Side-chain changes in a nanobody against a DUF86 domain-containing protein

The target is a DUF86 domain-containing protein: MSEKGLEREWRFYIDDMVGFGEKVLSYTDGLDQIGFLNDDLIYDATLRNLELIGEAATRIPDEVRQRYPEVPWRLIIATRNRLIHAYLGIDEDTVWSIIQDNVPELLEYLKTIRNESKVDISTENDLFD

The starting nanobody, numbered sequentially rather than by an antibody scheme, is: EVQLVESGGGLVQPGGSLRLSCAASGRTSSIRVMAWYRQAPGKGRELVAGILNSGRTDYADSVKGRFTISRDNAKNTLYLQMNSLRPEDTAVYYCAAATWLMLGSDIYLPGNFQYWGQGTLVTVSS

Folding the sequences together gives this model.
């Protein structure tokens, strides 16, 4: 089931994940945990973008996920599922740790994948469509 | 990309002590949580103790006050000091690590750990 449309579609979701991750880092830049937790607008916007990373990850085909196993796809998606219920209480120390440690590392992996997919798109465009 | 190797298991009398070690190698800077699990014959794998990058430690109720988890970041080694051992502590002990920290009670679900050692047997018998 590998079609040219499928390959191009998942590349868009990689781009989306990068964009959402960059917003997470941008929104929290210069803050400590107390500052983050005490700014309702930043807090809500940041958590929304963390959810969106996981939502976009659900759109990545299993074939692609298996190609890039260093990305913890299942755990990223599971994090989104827990954030949907954040109003019931959330582990604030863990959320902060994800923002500070996990998101930057994830972005490095995703940008590497994006660069590889740009090469694949260029090669694909050179061939008869 | 992370390898975990346990050591320190063995036979010990009730009331005795053992210290388990877990050497981590590979991409250890990506590790966010490490834990010890154990599996007794005929039972499922259960959390014994965990430690987060922040230094926070968590223990199963059955081992609180008897076991101590610690980590030597310079050696990339996780330890479990087990004191006042009982026959019910008999199990294969596994070291586990994850590079993504889950929220709340999901931190220590075994399925959320990406890397596992082969296990080291601890037998507590008179």
């Amino acid at each position: 089931m590998s079609e040219k449309g499928l390959e191009r579609e998942w590349r868009f979701y990689i781009d989306d994940m990068v964009g959402f991750g960059e917003k997470v880092l941008s929104y929290t830049d210069g803050l400590d945990q107390i500052g983050f937790l005490n700014d309702d607008l930043i807090y809500d916007a940041t958590l929304r973008n963390l959810e969106l990373i996981g939502e976009a990850a659900t759109r990545i085909p299993d074939e692609v996920r298996q190609r890039y196993p260093e990305v913890p796809w299942r755990l990223i998606i599971a994090t989104r599922n827990r954030l949907i219920h954040a109003y019931l209480g959330i582990d604030e120390d863990t959320v902060w740790s994800i923002i500070q440690d996990n998101v930057p590392e994830l972005l490095e992996y995703l940008k590497t994948i994006r660069n590889e997919s740009k090469v694949d798109i260029s090669t694909e465009n050179d061939l008869f469509d | 990309e992370v390898q975990l190797v346990e050591s320190g298991g063995g036979l010990v009398q009730p009331g005795g002590s053992l210290r388990l070690s877990c050497a981590a190698s590979g991409r250890t800077s990506s590790i966010r949580v490490m834990a010890w699990y154990r599996q007794a014959p005929g039972k499922g794998r259960e959390l014994v103790a965990g430690i987060l990058n922040s230094g926070r430690t968590d223990y199963a109720d059955s081992v609180k006050g008897r076991f101590t988890i610690s980590r030597d970041n310079a050696k990339n080694t996780l330890y479990l000091q087990m004191n006042s051992l009982r026959p019910e502590d008999t199990a294969v002990y596994y070291c586990a690590a994850a590079t993504w920290l889950m929220l709340g009670s999901d931190i220590y679900l075994p399925g959320n750990f990406q890397y596992w050692g082969q296990g080291t047997l601890v037998t507590v018998s008179s």

Every structure here, and every verdict on whether a change helps, harms or preserves binding, is computed rather than measured.

We begin with G111E. The binder's Gly111, in CDR3, makes a backbone hydrogen bond to the target's Arg74. Is this variant worth pursuing?

Prediction: Yes, it binds better, and it becomes the reference, the design against which the next change is judged. Glu111 keeps the same bond and adds no salt bridge. Contacts do not explain the gain, though replacing flexible glycine may steady the loop.

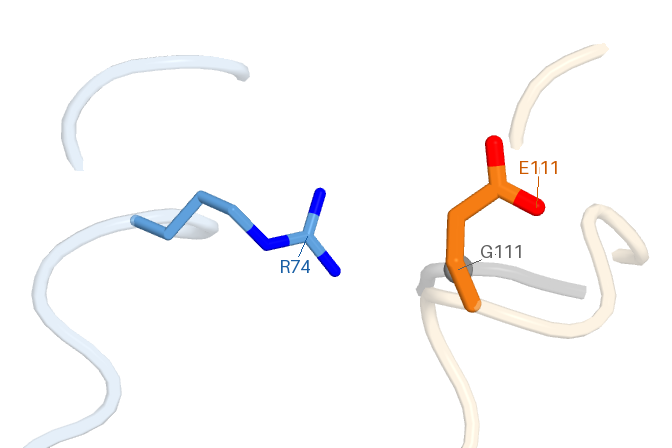
G111E beside target Arg74, with the old residue gray, the new one orange and target residues blue. Only one of the repeated predictions is pictured each time, with dashes for its possible hydrogen bonds; the text follows the consensus of the predictions, so the two can differ.

Round two is L103H+E111Y+Q114Y. The binder's Leu103 rests against target Arg82, Leu83, Thr94, Val95 and Ile98, while Glu111 bonds to target Arg74 and Gln114 grazes target Leu75. Does the nanobody now bind more or less avidly?

Prediction: Far less avidly, and the reference stays. No reliable bound arrangement emerges. Polar histidine may suit leucine's largely hydrophobic site poorly, but the three changes cannot be judged separately.

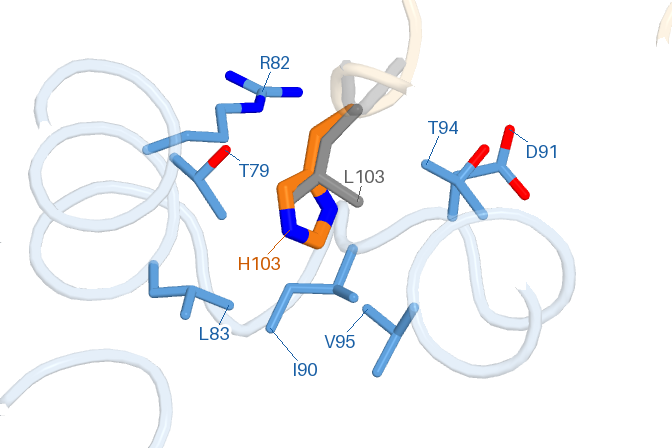
L103H with target Thr79, Arg82, Leu83, Ile90, Asp91, Thr94 and Val95.

Round three is M102N. Met102, in CDR3, lies against Leu75 and Ala78 on a target helix. What effect should we expect?

Prediction: Binding is expected to fall sharply, so methionine stays. The variant cannot be placed on the target with confidence. Asparagine is shorter and polar, and probably cannot cover these two nonpolar side chains.

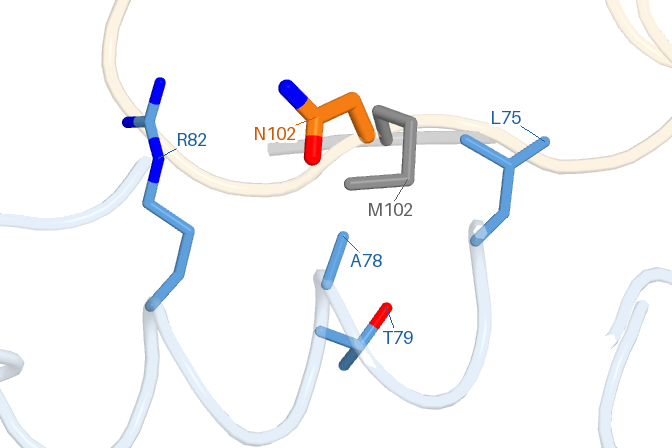
M102N with target Leu75, Ala78, Thr79 and Arg82.

Round four is L101F. The binder's Leu101 touches target Thr94 and makes a backbone hydrogen bond to target Asn102. Does the binder's stickiness change?

Prediction: No, it is about equally sticky, and the reference stands. Phe101 keeps the backbone bond and lies against target Ser97, Ile98, Asp101 and Asn102. Contacts appear elsewhere with target Glu70 and Arg74, but binder Arg32 loses its hold on target Asp101 and Glu105. The gains and losses may cancel.

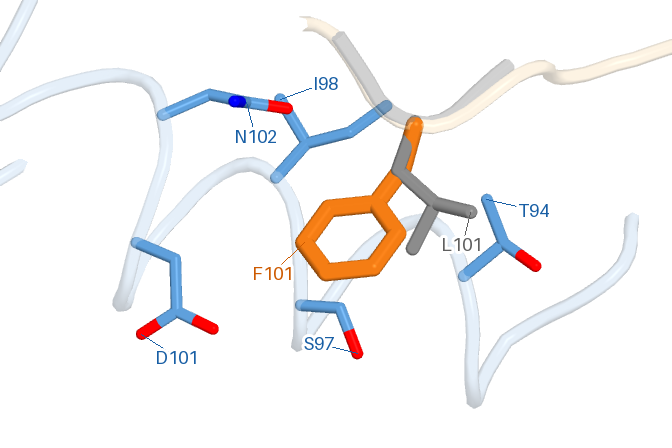
L101F with target Thr94, Ser97, Ile98, Asp101 and Asn102.

Round five is W100T. The binder's Trp100 nestles among target Pro72, Leu75, Ile76, Asn102 and Leu106 and hydrogen-bonds to Thr79. How should this variant rank?

Prediction: Far below the reference, with no dependable model of the complex. Threonine is presumably too small to fill the hydrophobic space that the indole ring occupies. Tryptophan stays.

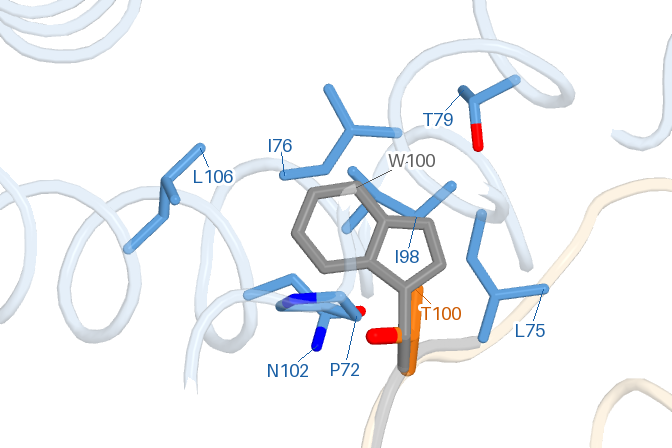
W100T laid onto the reference's pose, with target Pro72, Leu75, Ile76, Thr79, Ile98, Asn102 and Leu106.

Round six is S105M. Ser105, in CDR3, hydrogen-bonds to target Arg82. Should we welcome this change or worry about it?

Prediction: Worry, since binding is predicted to worsen, and serine stays. Met105 finds no lasting contact. Binder Trp100 gains packing against target Thr79, but the salt bridge from binder Arg56 to target Asp91 disappears, as does the backbone bond from binder Leu101 to target Asn102. A small hydroxyl seems a better neighbor for Arg82 than a long nonpolar chain.

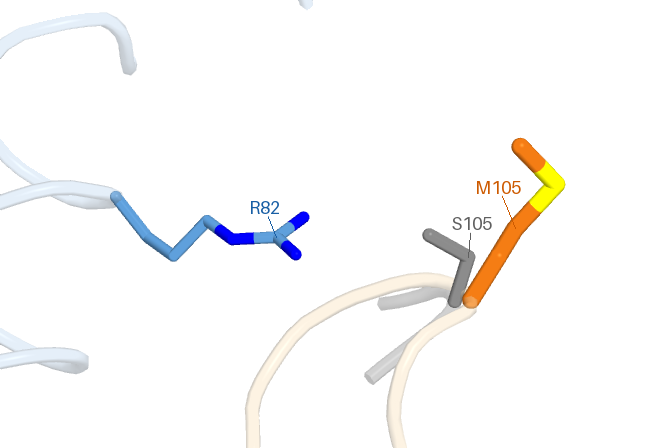
S105M beside target Arg82.

Round seven is S54N+L101F+F113L. Ser54 in CDR2 and Phe113 in CDR3 have no steady target partners, while Leu101 meets target Thr94 and Asn102. Is this combination worth pursuing?

Prediction: Yes, it binds far better and becomes the reference. Phe101 spreads across target Thr94, Ser97, Asp101 and Asn102, keeping its backbone bond. Asn54 brushes target Ser97, and Leu113 makes no steady contact. Binder Gly104 gains a backbone bond to target Asp91 as binder Arg56 loses its salt bridge there, and binder Gln114 settles against target Leu75. Since L101F alone makes little difference, the gain probably involves one or both of its companions, perhaps acting with it.

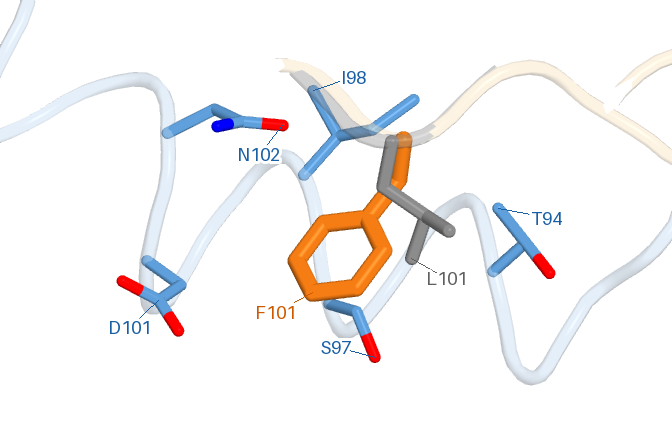
L101F, one of this round's changes, with target Thr94, Ser97, Ile98, Asp101 and Asn102.

Round eight is S30T. Ser30, in CDR1, hydrogen-bonds to target Glu105 and Tyr109. Is binding more or less avid afterward?

Prediction: Apparently neither, and serine stays. Thr30 loses both bonds and only skims Glu105, which suggests that these bonds contribute little overall.

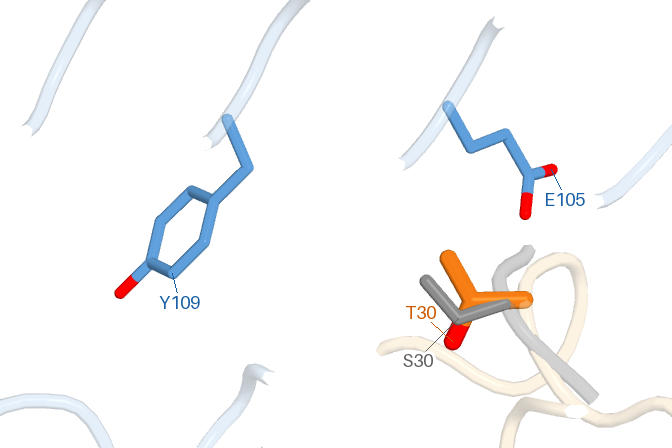
S30T with target Glu105 and Tyr109.

Round nine is M102E, at the binder methionine that covers target Leu75 and Ala78. In short, what is the expected effect?

Prediction: Binding is expected to diminish greatly, and the change is dropped. No trustworthy pose is found. Burying a carboxylate against nonpolar residues is costly, and together with the asparagine result this suggests that the site needs hydrophobic character.

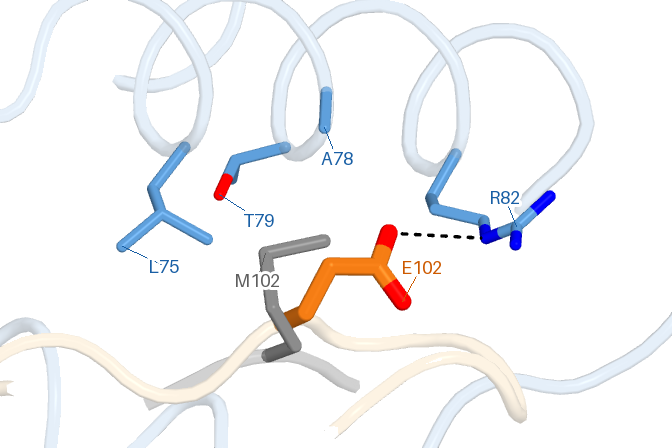
M102E with target Leu75, Ala78, Thr79 and Arg82.

Round ten is N112Y. Asn112, in CDR3, hydrogen-bonds to target Arg74 and leans on Leu75. Does the binder become more or less sticky?

Prediction: Less sticky, so asparagine stays. Tyr112 touches target Leu75 and Ala78 but gives up the Arg74 bond. Although binder Gln114 reaches target Pro72, the binder loses Asp106's salt bridge to Arg82, Gly104's bond to Asp91 and Arg32's packing against Asp101. The bulky ring may shift the loop away from its polar partners.

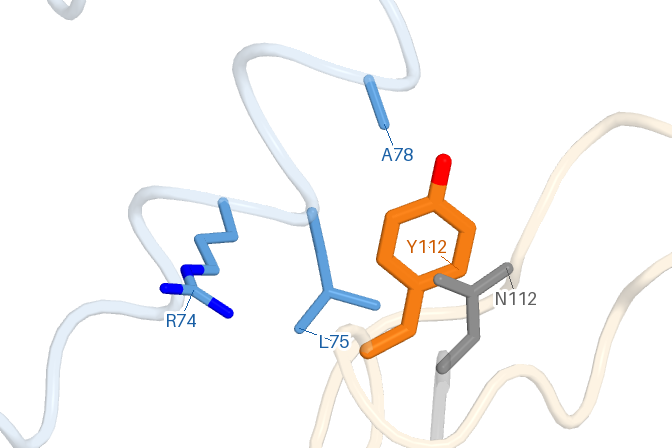
N112Y with target Arg74, Leu75 and Ala78.

Round eleven is E111Q. The binder's Glu111 has a backbone hydrogen bond to target Arg74. Where should the glutamine variant rank?

Prediction: Above the reference, which it replaces. Gln111 makes the same bond, so the contacts leave the gain unexplained. Glutamate's earlier advantage over glycine apparently does not depend on negative charge, despite the nearby arginine.

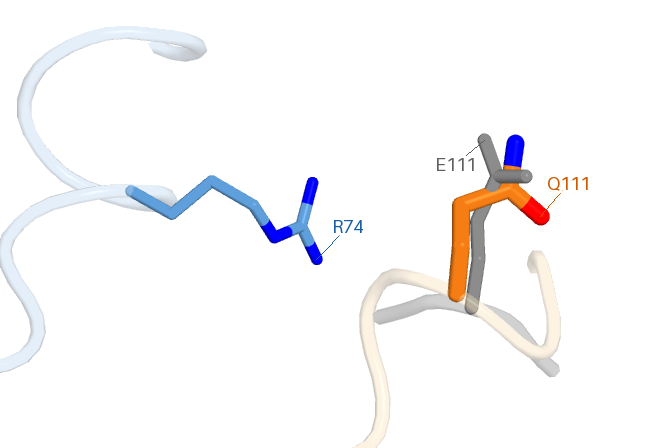
E111Q beside target Arg74.

Round twelve is R32N. Arg32, in CDR1, lies against target Asp101 and forms a salt bridge with Glu105. Is this change cause for hope or for concern?

Prediction: Concern, as binding is predicted to weaken, and arginine stays. Asn32 only grazes target Asp101 and Asn102, and binder Ser30 loses its bond to target Tyr109. This acidic stretch of helix likely favors arginine's reach and positive charge.

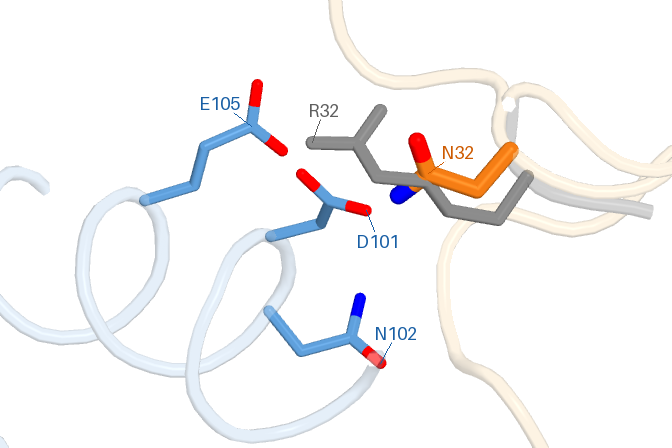
R32N with target Asp101, Asn102 and Glu105.

Round thirteen is I107R. Ile107, in CDR3, has no lasting contact with the target. Is this one worth pursuing?

Prediction: Yes, it binds better and becomes the reference. Arg107 forms a salt bridge with Asp91 in a target loop and a hydrogen bond to target Thr94. Binder Asn54 and Ser105 also gain hydrogen bonds to target Ser97 and Arg82, respectively. The long, charged side chain probably helps by engaging polar groups that isoleucine cannot.

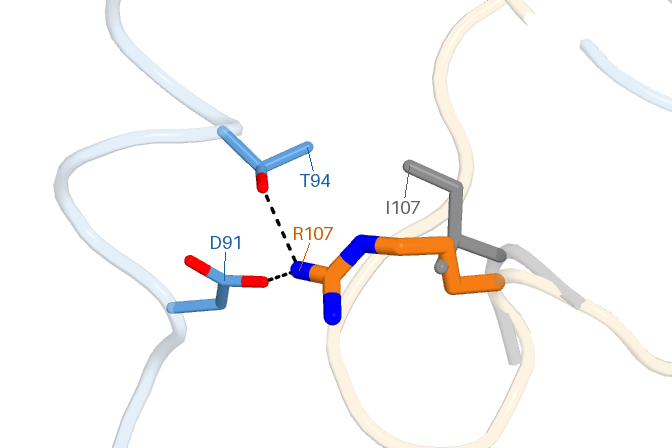
I107R with target Asp91 and Thr94.

Round fourteen is F101R+M102L+D106Y. The binder's Phe101 covers target Ser97, Ile98, Asp101 and Asn102, Met102 covers target Leu75 and Ala78, and Asp106 pairs with target Arg82. Does the nanobody bind more or less avidly?

Prediction: Far less avidly, and the reference holds. Its position on the target becomes uncertain. Losing the aromatic ring, the methionine's shape or the salt bridge could each matter, and this round cannot tell them apart.

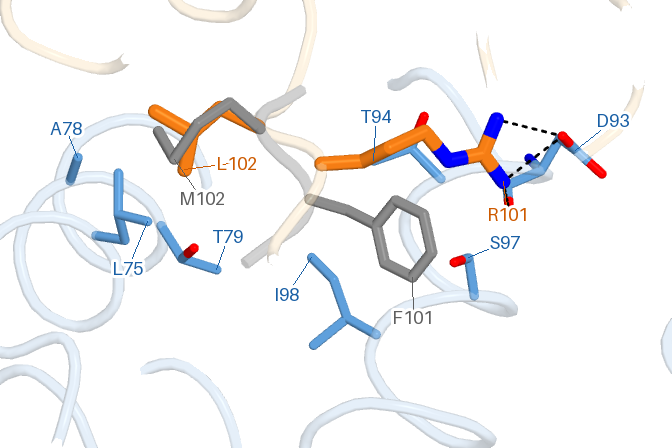
F101R+M102L with target Leu75, Ala78, Thr79, Asp93, Thr94, Ser97 and Ile98.

Round fifteen is W100S. The binder's Trp100 now sits among target Pro72, Leu75, Ile76, Ile98, Asn102 and Leu106, still bonded to Thr79. What should we expect?

Prediction: Binding is expected to drop steeply, with no convincing bound structure, so tryptophan stays. As with threonine, a small hydroxyl side chain seems unable to replace the broad ring.

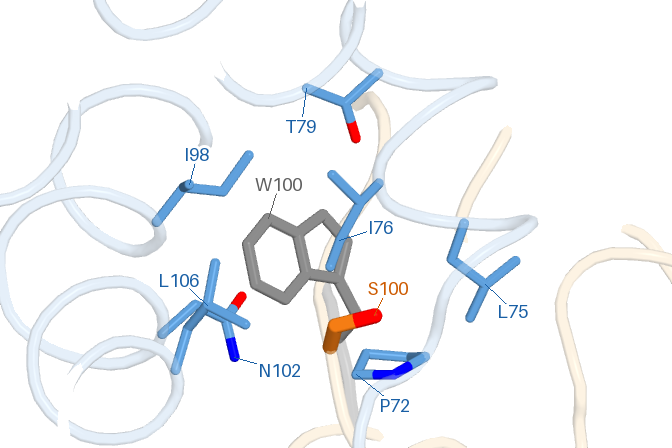
W100S laid onto the reference's pose, with target Pro72, Leu75, Ile76, Thr79, Ile98, Asn102 and Leu106.

The best design of the series comes from round thirteen and carries S54N+L101F+I107R+G111Q+F113L. Its interface is modelled with confidence, and it is predicted to bind far better than the start: EVQLVESGGGLVQPGGSLRLSCAASGRTSSIRVMAWYRQAPGKGRELVAGILNNGRTDYADSVKGRFTISRDNAKNTLYLQMNSLRPEDTAVYYCAAATWFMLGSDRYLPQNLQYWGQGTLVTVSS

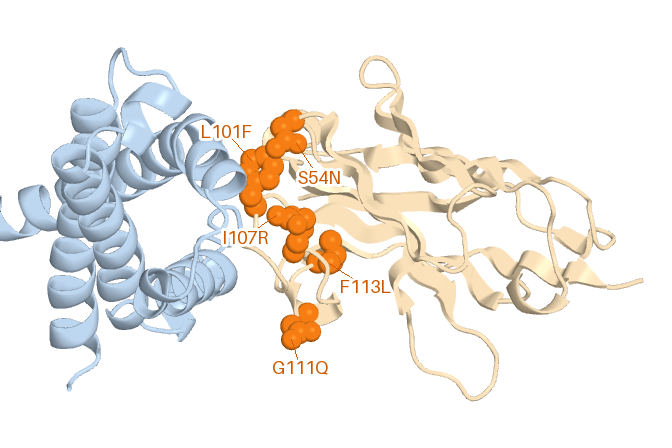
The whole final complex, with the target pale blue, the binder pale orange and side chains that differ from the start as orange spheres.

So what does this target want from a binder? The predictions favor a hydrophobic CDR3 core laid against its helices, above all a large aromatic Trp100 and a nonpolar Met102. Phe101 and Leu103 complete that core, though phenylalanine alone brings no clear gain and Leu103 is changed only alongside other residues.

Around the core, the predictions favor complementary polar groups: binder Arg32 facing target Asp101 and Glu105, binder Arg107 facing target Asp91, binder Ser105 and Asp106 beside target Arg82, and binder Asn112 beside target Arg74. They prefer glutamine at binder position 111, favor Asn54, Phe101 and Leu113 as a set, and accept serine or threonine at position 30. They disfavor small polar residues at binder position 100, polar or acidic ones at 102, a short neutral one at 32, and bulky replacements that sacrifice the hydrogen bonds at 105 and 112.